# Side-chain requirements for a minibinder against a PadR-type regulator

The starting design was an 89-residue minibinder of three helices, modelled with its first helix lying across the target and its second supporting one edge of the interface. The target was a transcription regulator PadR N-terminal domain-containing protein from Chloroflexota. All structures and binding effects described here were computed, and none was measured.

Target sequence: MPRHKRGWSIEGGHRREKRRTPLTVALVEPALLFLINKKERHGYALITALKELGITSIHPSVVYRTLRHMEALGWIDSEWDTENVQGPPRKVFKLSEQGKAAHQTWQEELAKAQKSIHILLEPASEK

Starting design: DSAMVERFEKLISEIDYLAGLFDAVKSAMSEEERREVDRLFDEIMRLVAEIKRLLESGGSEREIRRLFIELNEALSRASKLVYRARARA

The predicted pose of the binder on its target:
């Protein structure tokens, strides 16, 4: 049985959930930028590649919503790949120049997060 | 209308996901099922192109809504076949 609204409704709809942004969900955008920067990819292939990076349990709707947001920001472009004459065309996502800049910014933020995570995993210390 | 454009973009995402899933589950489908899904995707892509053209040209809202109905029907038919095949896989 599909639970599409249940997957994040969340709560029976009553709580403004502090769990709506788990760590894995927060990594979806930078992971998508990373993957598309490596090469152009179809949307379904991006979902598979996220799992291979260890970003699992992400519903396809979250991935596609993130892609639409990145496209609205001008970070990626999409076009239908029509080379396959015997199957449905698939959307190919490409990184724009603005997207390359966003990818670089995310790399810097991830490096900061890595340092913070290291501190959080060790006993507290001064500065 | 920004709401209509937003609905269209969500449908595009659903279509793209279904196309990828179709490729992933083709081996669990009969030749007849594969041909029917191929036919439905041809119709879907025609409808997508027409809706896009009307949205870009400021075309009739009534005609765009009619095309959305046709698109949702074709997508529903294709989805049933593809998700059944996924259940077998």

On the binder's first helix, Tyr17 rested among target Tyr44, Ile47, Pro60 and Tyr64, while Leu21 and Ala24 also met target Tyr44. Asp16 formed hydrogen bonds with target Tyr64 and the backbone of target Lys91, and Ile12 lay against target Trp80 and Lys91. To either side, Ser13 hydrogen-bonded to target Arg68 and Asp23 formed a salt bridge with target Arg90. Phe22 and Phe41 leaned on Pro88 in a target loop, and Met45 touched target Trp80 and Pro89.

Each mutant was made from, and compared with, the best design so far, called the working design. Residues belong to the binder unless marked as the target's.

## The target's Tyr64 face and Pro88 loop

Asp16Gln + Asp38Gln was predicted to diminish binding severely. The mutant could not be placed reliably on the target. Asp38 had only grazed target Gly87 and Pro88, whereas Asp16 had linked target Tyr64 and Lys91. Replacing that short carboxylate with a longer, neutral amide was the likelier cause, although neither substitution was tested alone.

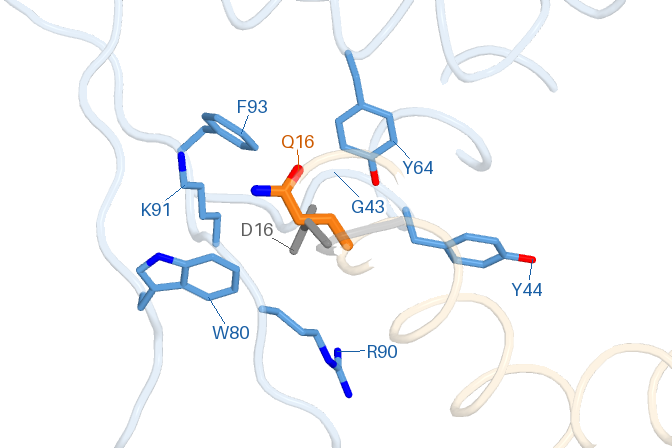
Asp16Gln near target Tyr64, Trp80 and Lys91, with the old side chain in gray, the new one in orange and target residues in blue. Only one of the repeated predictions is pictured each time, with dashes for its possible hydrogen bonds; the discussion ignores those that don't recur across predictions.

With Ser13Ala + Phe22Trp, predicted binding was reduced. Alanine still touched target Tyr64 but had no hydroxyl for the hydrogen bond to target Arg68. The larger tryptophan gave up target Pro88 and merely brushed target Gly87. Asp16 also lost its packing against target Lys91, as did Ala24 against target Tyr44. Either substitution could have been responsible.

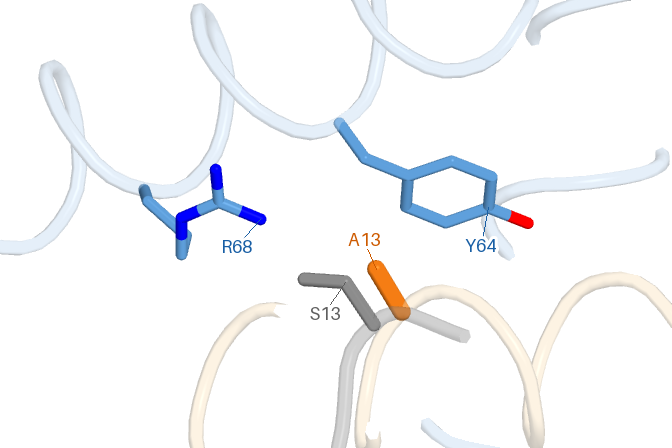
Ser13Ala beside target Tyr64 and Arg68.

Ser13Ala + Met45Leu was far less likely to bind, by the model. No dependable complex emerged. The pair removed the hydroxyl facing target Arg68 and put a shorter, branched side chain opposite target Trp80 and Pro89, so it may have loosened both helices at once.

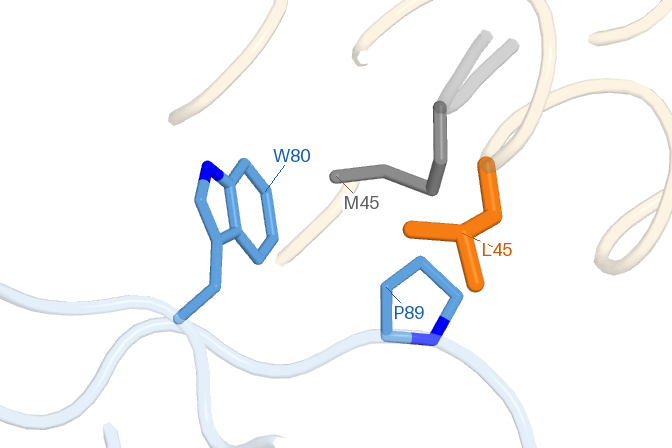
Met45Leu with target Trp80 and Pro89.

For Gly20His + Phe22Tyr, predicted affinity decreased sharply, and the binder's position became uncertain. Gly20 had sat just within reach of target Tyr44 and Arg90, where an imidazole ring might not fit. The hydroxyl added to the ring facing target Pro88 could also have interfered.

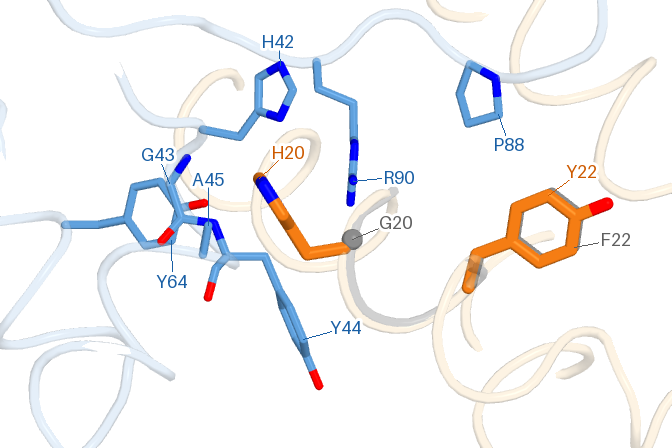
Gly20His + Phe22Tyr laid onto the working design's pose, near target Tyr44, Pro88 and Arg90.

Glu9Pro + Met45Leu was predicted to diminish binding. The contacts did not explain this, since leucine still met target Trp80 and Pro89, and position 9 stayed at the fringe of target Arg68. Proline lacks the backbone amide hydrogen used within a helix and may have distorted the first one. The starting design remained the working design.

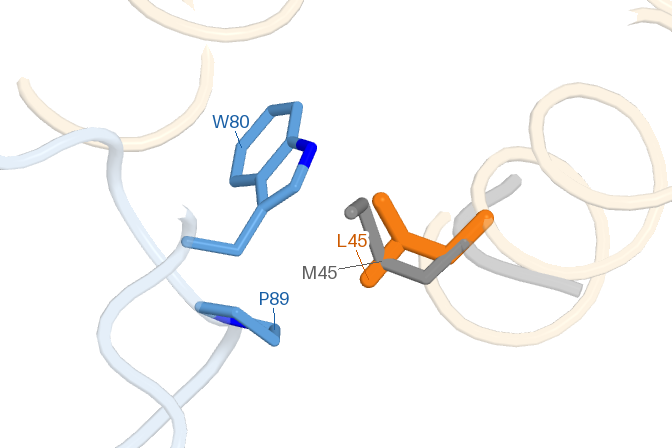
Met45Leu on the second helix, opposite target Trp80 and Pro89.

## The target's Arg68, Tyr44 and N-terminal segment

Glu9Ala + Ser13Asp + Tyr83Asp improved predicted binding and became the working design. Asp13 replaced serine's hydrogen bond to target Arg68 with a salt bridge, kept target Tyr64 and reached target Trp8. Position 9 still only skimmed target Arg68, and position 83 had no stable partner before or after. Elsewhere, target Arg6 gained a salt bridge with Glu14 and engaged Asn72 and Leu75 on the third helix. A carboxylate facing arginine was a plausible source of the gain, but the credit could not be divided among the substitutions.

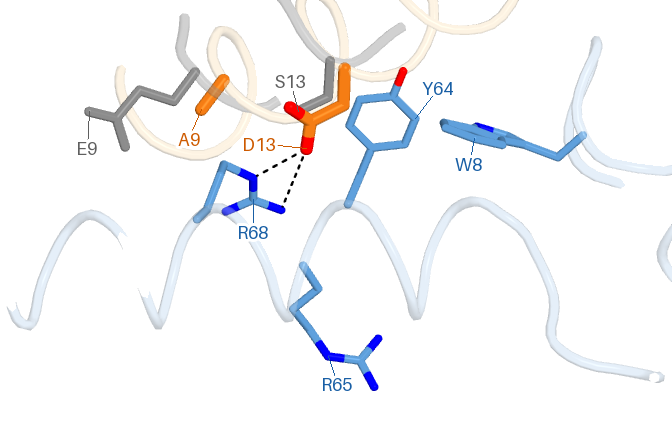
Ser13Asp and Glu9Ala with target Trp8, Tyr64, Arg65 and Arg68.

Predicted binding was greatly reduced by Tyr17His + Lys26Arg + Leu75Val. The smaller, more polar histidine retained target Tyr44, Pro60 and Tyr64, but lost target Trp8 and Ile47 and the backbone hydrogen bond to target Tyr64. Val75 no longer reached target Arg6, and Arg26 made only glancing contact with target Gln86 and Gly87. The binder shifted, and Glu14 and Asn72 also released target Arg6. Shrinking the side chains at 17 and 75 probably left the interface poorly filled.

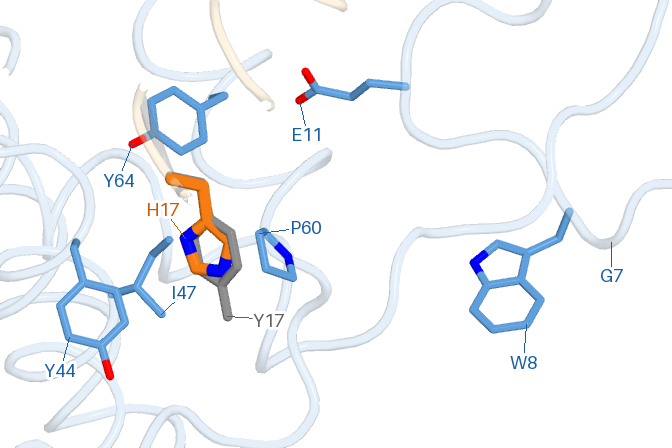
Tyr17His among target Trp8, Tyr44, Ile47, Pro60 and Tyr64.

Glu14Arg + Phe41Val + Asp83Val was less likely to bind, by the model. Glu14 had paired with target Arg6 and hydrogen-bonded to target Trp8. Arginine did neither, and Asn72 and Leu75 lost target Arg6 too. Val41 stayed against the target's Pro88 loop, where Phe22 gained contact, and Val83 remained free. Charge repulsion at position 14 was therefore the most natural reading.

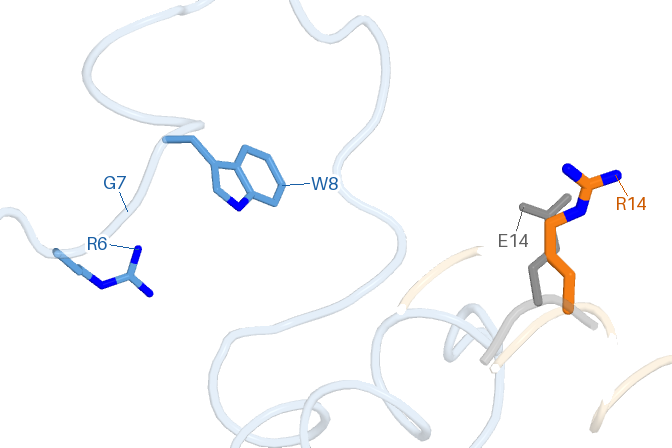
Glu14Arg near target Arg6, Gly7 and Trp8.

Leu21Met + Arg86Ile caused a large decrease in predicted affinity and left no trustworthy pose. Leu21 had rested on target Tyr44, while Arg86 had touched target Ile10 and formed a salt bridge with target Glu11. Isoleucine could not supply that charge, and the more flexible methionine may have fitted the tyrosine less well.

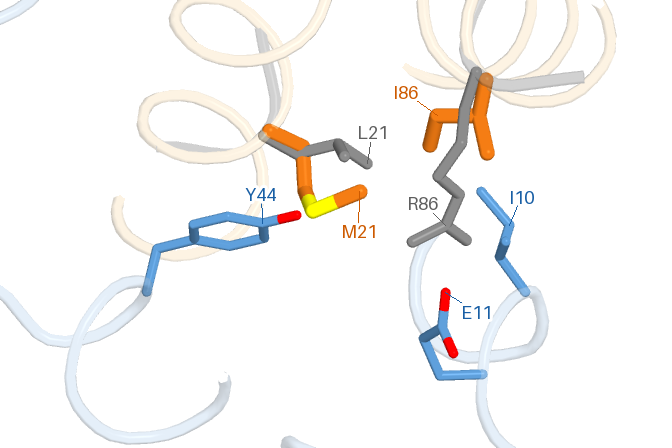
Leu21Met + Arg86Ile superimposed on the working design's pose, with target Ile10, Glu11 and Tyr44.

Tyr17Arg + Leu75Ala + Arg86Ser was predicted to diminish binding greatly, and the complex was poorly defined. The mutant put a charge into the largely nonpolar site around position 17, trimmed the leucine supporting target Arg6 and removed the partner of target Glu11. Any of these could have contributed.

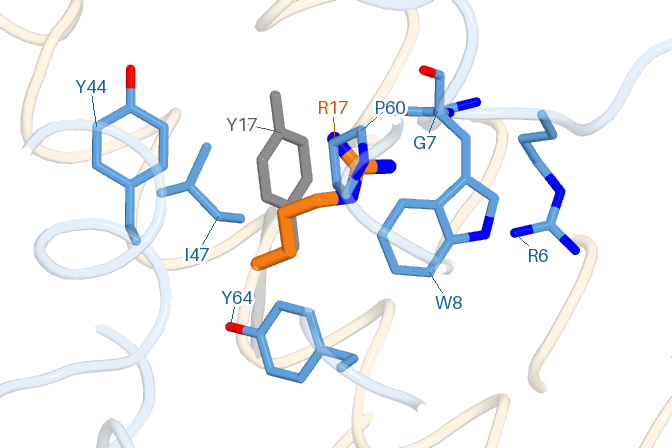
Tyr17Arg laid onto the working design's pose, among target Trp8, Tyr44, Ile47, Pro60 and Tyr64.

## The flanking target arginines and Trp80

Asp23Ser was predicted to boost binding and was carried forward. Aspartate had lain against target Arg90 in a salt bridge, whereas serine made only light contact with it. The gain belonged to this substitution alone, yet the contacts did not account for it. Possibly the ion pair had not repaid the cost of stripping water from the carboxylate.

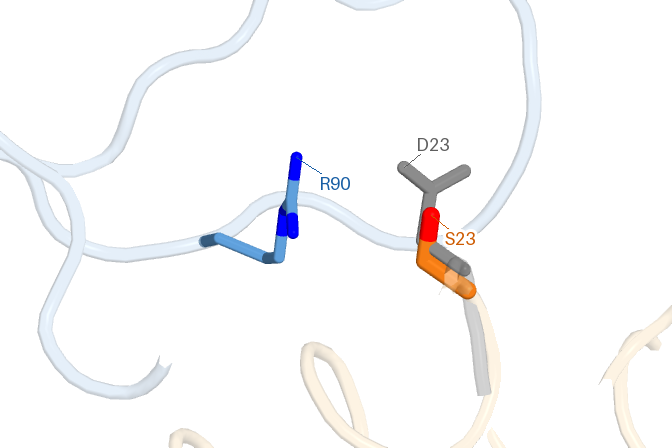
Asp23Ser beside target Arg90.

Asp13Val made the design far less likely to bind, by the model, with no reliable placement on the target. Aspartate had lain against target Tyr64 and formed a salt bridge with target Arg68. Valine offered neither charge nor side-chain hydrogen bonding, and its β-branched shape is less suited to a helix. This single substitution showed how strongly the prediction depended on position 13.

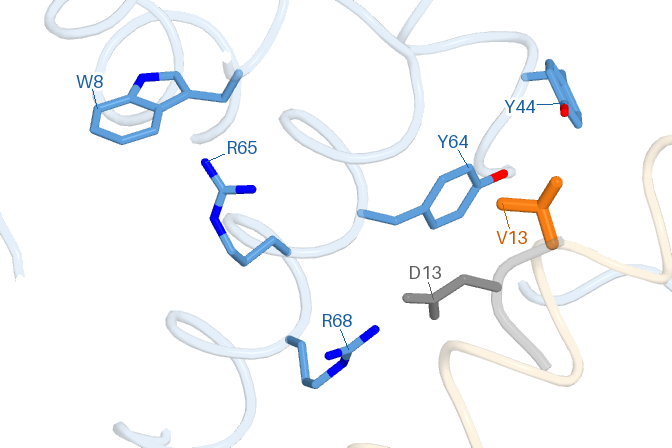
Asp13Val with target Trp8, Tyr64 and Arg68.

Predicted affinity decreased steeply with Asp13Thr + Ala19Ile, and the binding mode was again unresolved. Threonine, though polar, is uncharged and branched like valine. Isoleucine may also have crowded target Pro88 and Arg90, against which the small Ala19 had fitted.

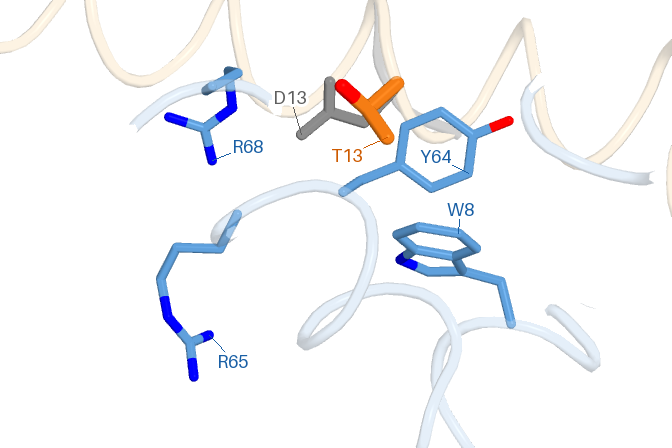
Asp13Thr superimposed on the working design's pose, near target Trp8, Tyr64, Arg65 and Arg68.

With Met45Phe + Leu81Ile, predicted affinity increased, and both substitutions entered the working design. Phenylalanine kept methionine's partners, target Trp80 and Pro89, and Asp16 now touched target Trp80 as well. A rigid aromatic ring may suit the flat faces of tryptophan and proline better than a flexible chain. Position 81 had no lasting target contact, although an effect through the binder's fold could not be excluded.

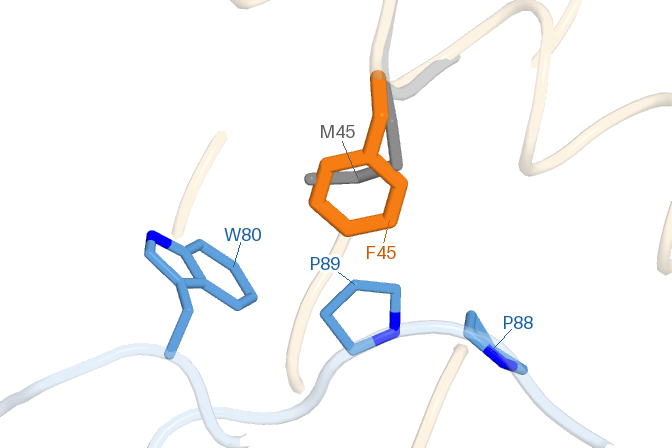
Met45Phe with target Trp80, Pro88 and Pro89.

## The target's aromatic patch and Arg6

Tyr17Arg + Glu73Asp reduced predicted binding by a wide margin. Arginine kept target Pro60 and Tyr64, including the backbone hydrogen bond, but lost target Trp8, Tyr44 and Ile47. Glu14 and Asn72 also parted from target Arg6. Since Glu73 had only a faint contact with target Arg3 to lose, the missing aromatic ring was the more probable cause.

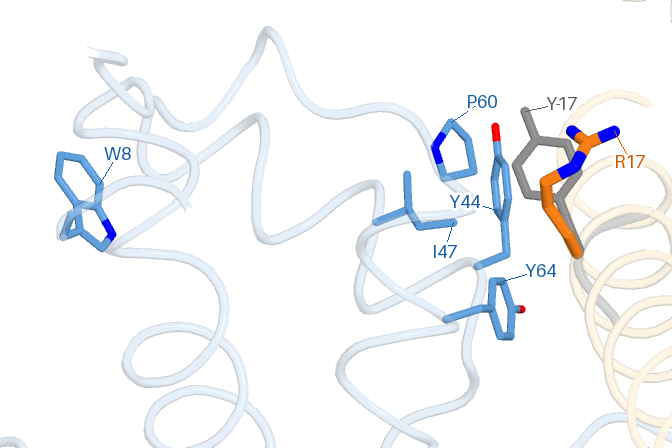
Tyr17Arg with target Trp8, Tyr44, Ile47, Pro60 and Tyr64.

Phe41Val + Asn72Val + Leu75Thr was much less likely to bind, by the model. Val41 still met target Pro88, but Val72 could not hydrogen-bond to target Arg6 and Thr75 no longer lay against it. Further along the third helix, Ser76 and Ser79 lost target Arg6, and Lys80 lost target His4. This suggested that the helix's hold on the target's N-terminal segment mattered, though the smaller residue at 41 may have added to the loss.

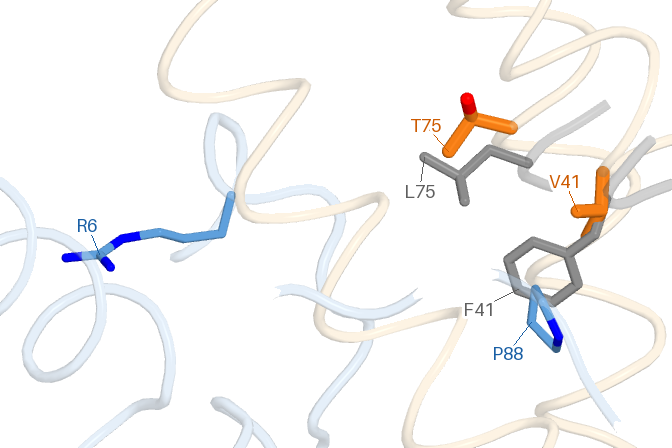
Phe41Val and Leu75Thr with target Pro88 and Arg6.

Ala9Leu + Lys10Glu + Tyr17Phe left predicted binding essentially unchanged and was not adopted. Phenylalanine reproduced the contacts of tyrosine, including the hydrogen bond from its backbone to target Tyr64. Leu9 met target Arg68 as alanine had, and position 10 stayed peripheral. Glu14 gained a hydrogen bond to target Trp8, while Asp83 lost one it had by then formed with target His4. Unless the substitutions offset one another, the ring at 17 mattered more than its hydroxyl.

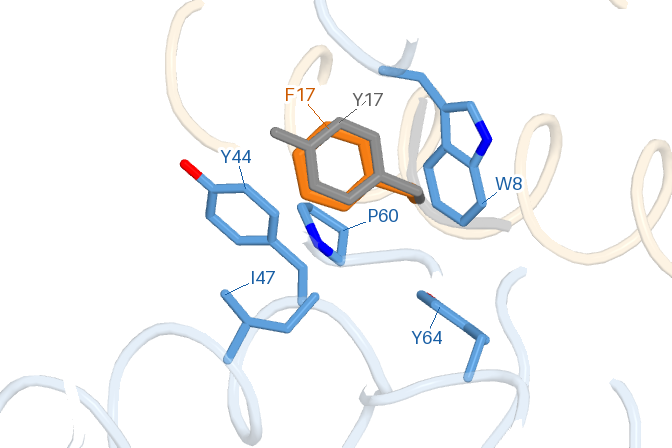
Tyr17Phe among target Trp8, Tyr44, Ile47, Pro60 and Tyr64.

Glu14Val was predicted to diminish binding. Valine retained target Trp8 but lost the salt bridge to target Arg6, which also separated from Asn72, Leu75 and Ser76. Together with the earlier mutant containing Glu14Arg, this suggested that the glutamate held target Arg6 where the third helix could reach it.

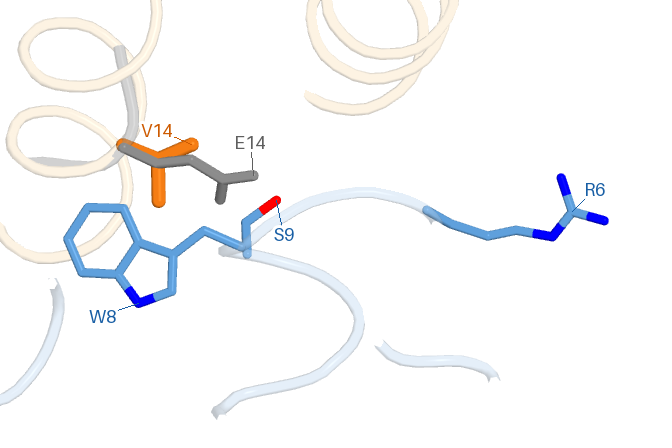
Glu14Val near target Arg6, Trp8 and Ser9.

## The whole interface

The best design carried Glu9Ala + Ser13Asp + Asp23Ser + Met45Phe + Leu81Ile + Tyr83Asp. Its predicted binding was greatly improved over the start, and its interface was modelled with confidence. In that complex, Ser23 hydrogen-bonded to target Arg90, and Glu6 joined Asp13 in pairing with target Arg68.

Final design: DSAMVERFAKLIDEIDYLAGLFSAVKSAMSEEERREVDRLFDEIFRLVAEIKRLLESGGSEREIRRLFIELNEALSRASKIVDRARARA

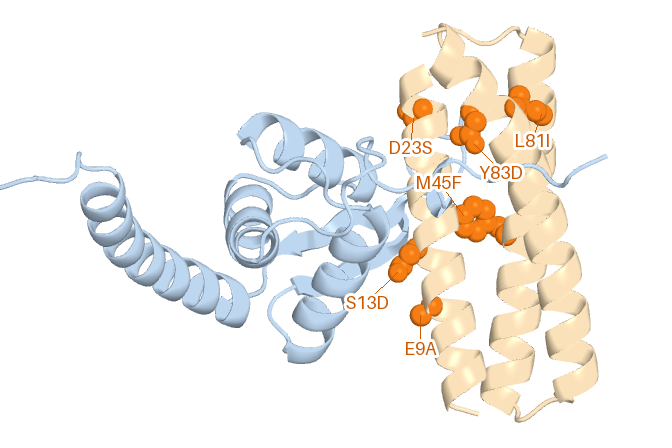
The final complex, with the target in pale blue, the binder in pale orange and side chains that differ from the start as orange spheres.

Against this target, the predictions favored a first helix with tyrosine or phenylalanine at 17, set among target Trp8, Tyr44, Ile47, Pro60 and Tyr64. Around that ring they favored acidic side chains: Asp13 for target Arg68, Glu14 for target Arg6 and, less certainly, Asp16 for target Tyr64 and Lys91. Opposite target Arg90, however, serine was preferred to aspartate at 23. Evidence from combined substitutions also supported phenylalanine at 45 against target Trp80 and Pro89, keeping Phe22 and Phe41 on target Pro88, and a polar Asn72 with a nonpolar Leu75 beside target Arg6.

The predictions argued against removing the negative charge at 13 or 14 and against histidine or arginine at 17. More tentatively, they disfavored bulky residues at 19 and 20, proline within the first helix, and substitutions that detach the third helix from the target's N-terminal segment.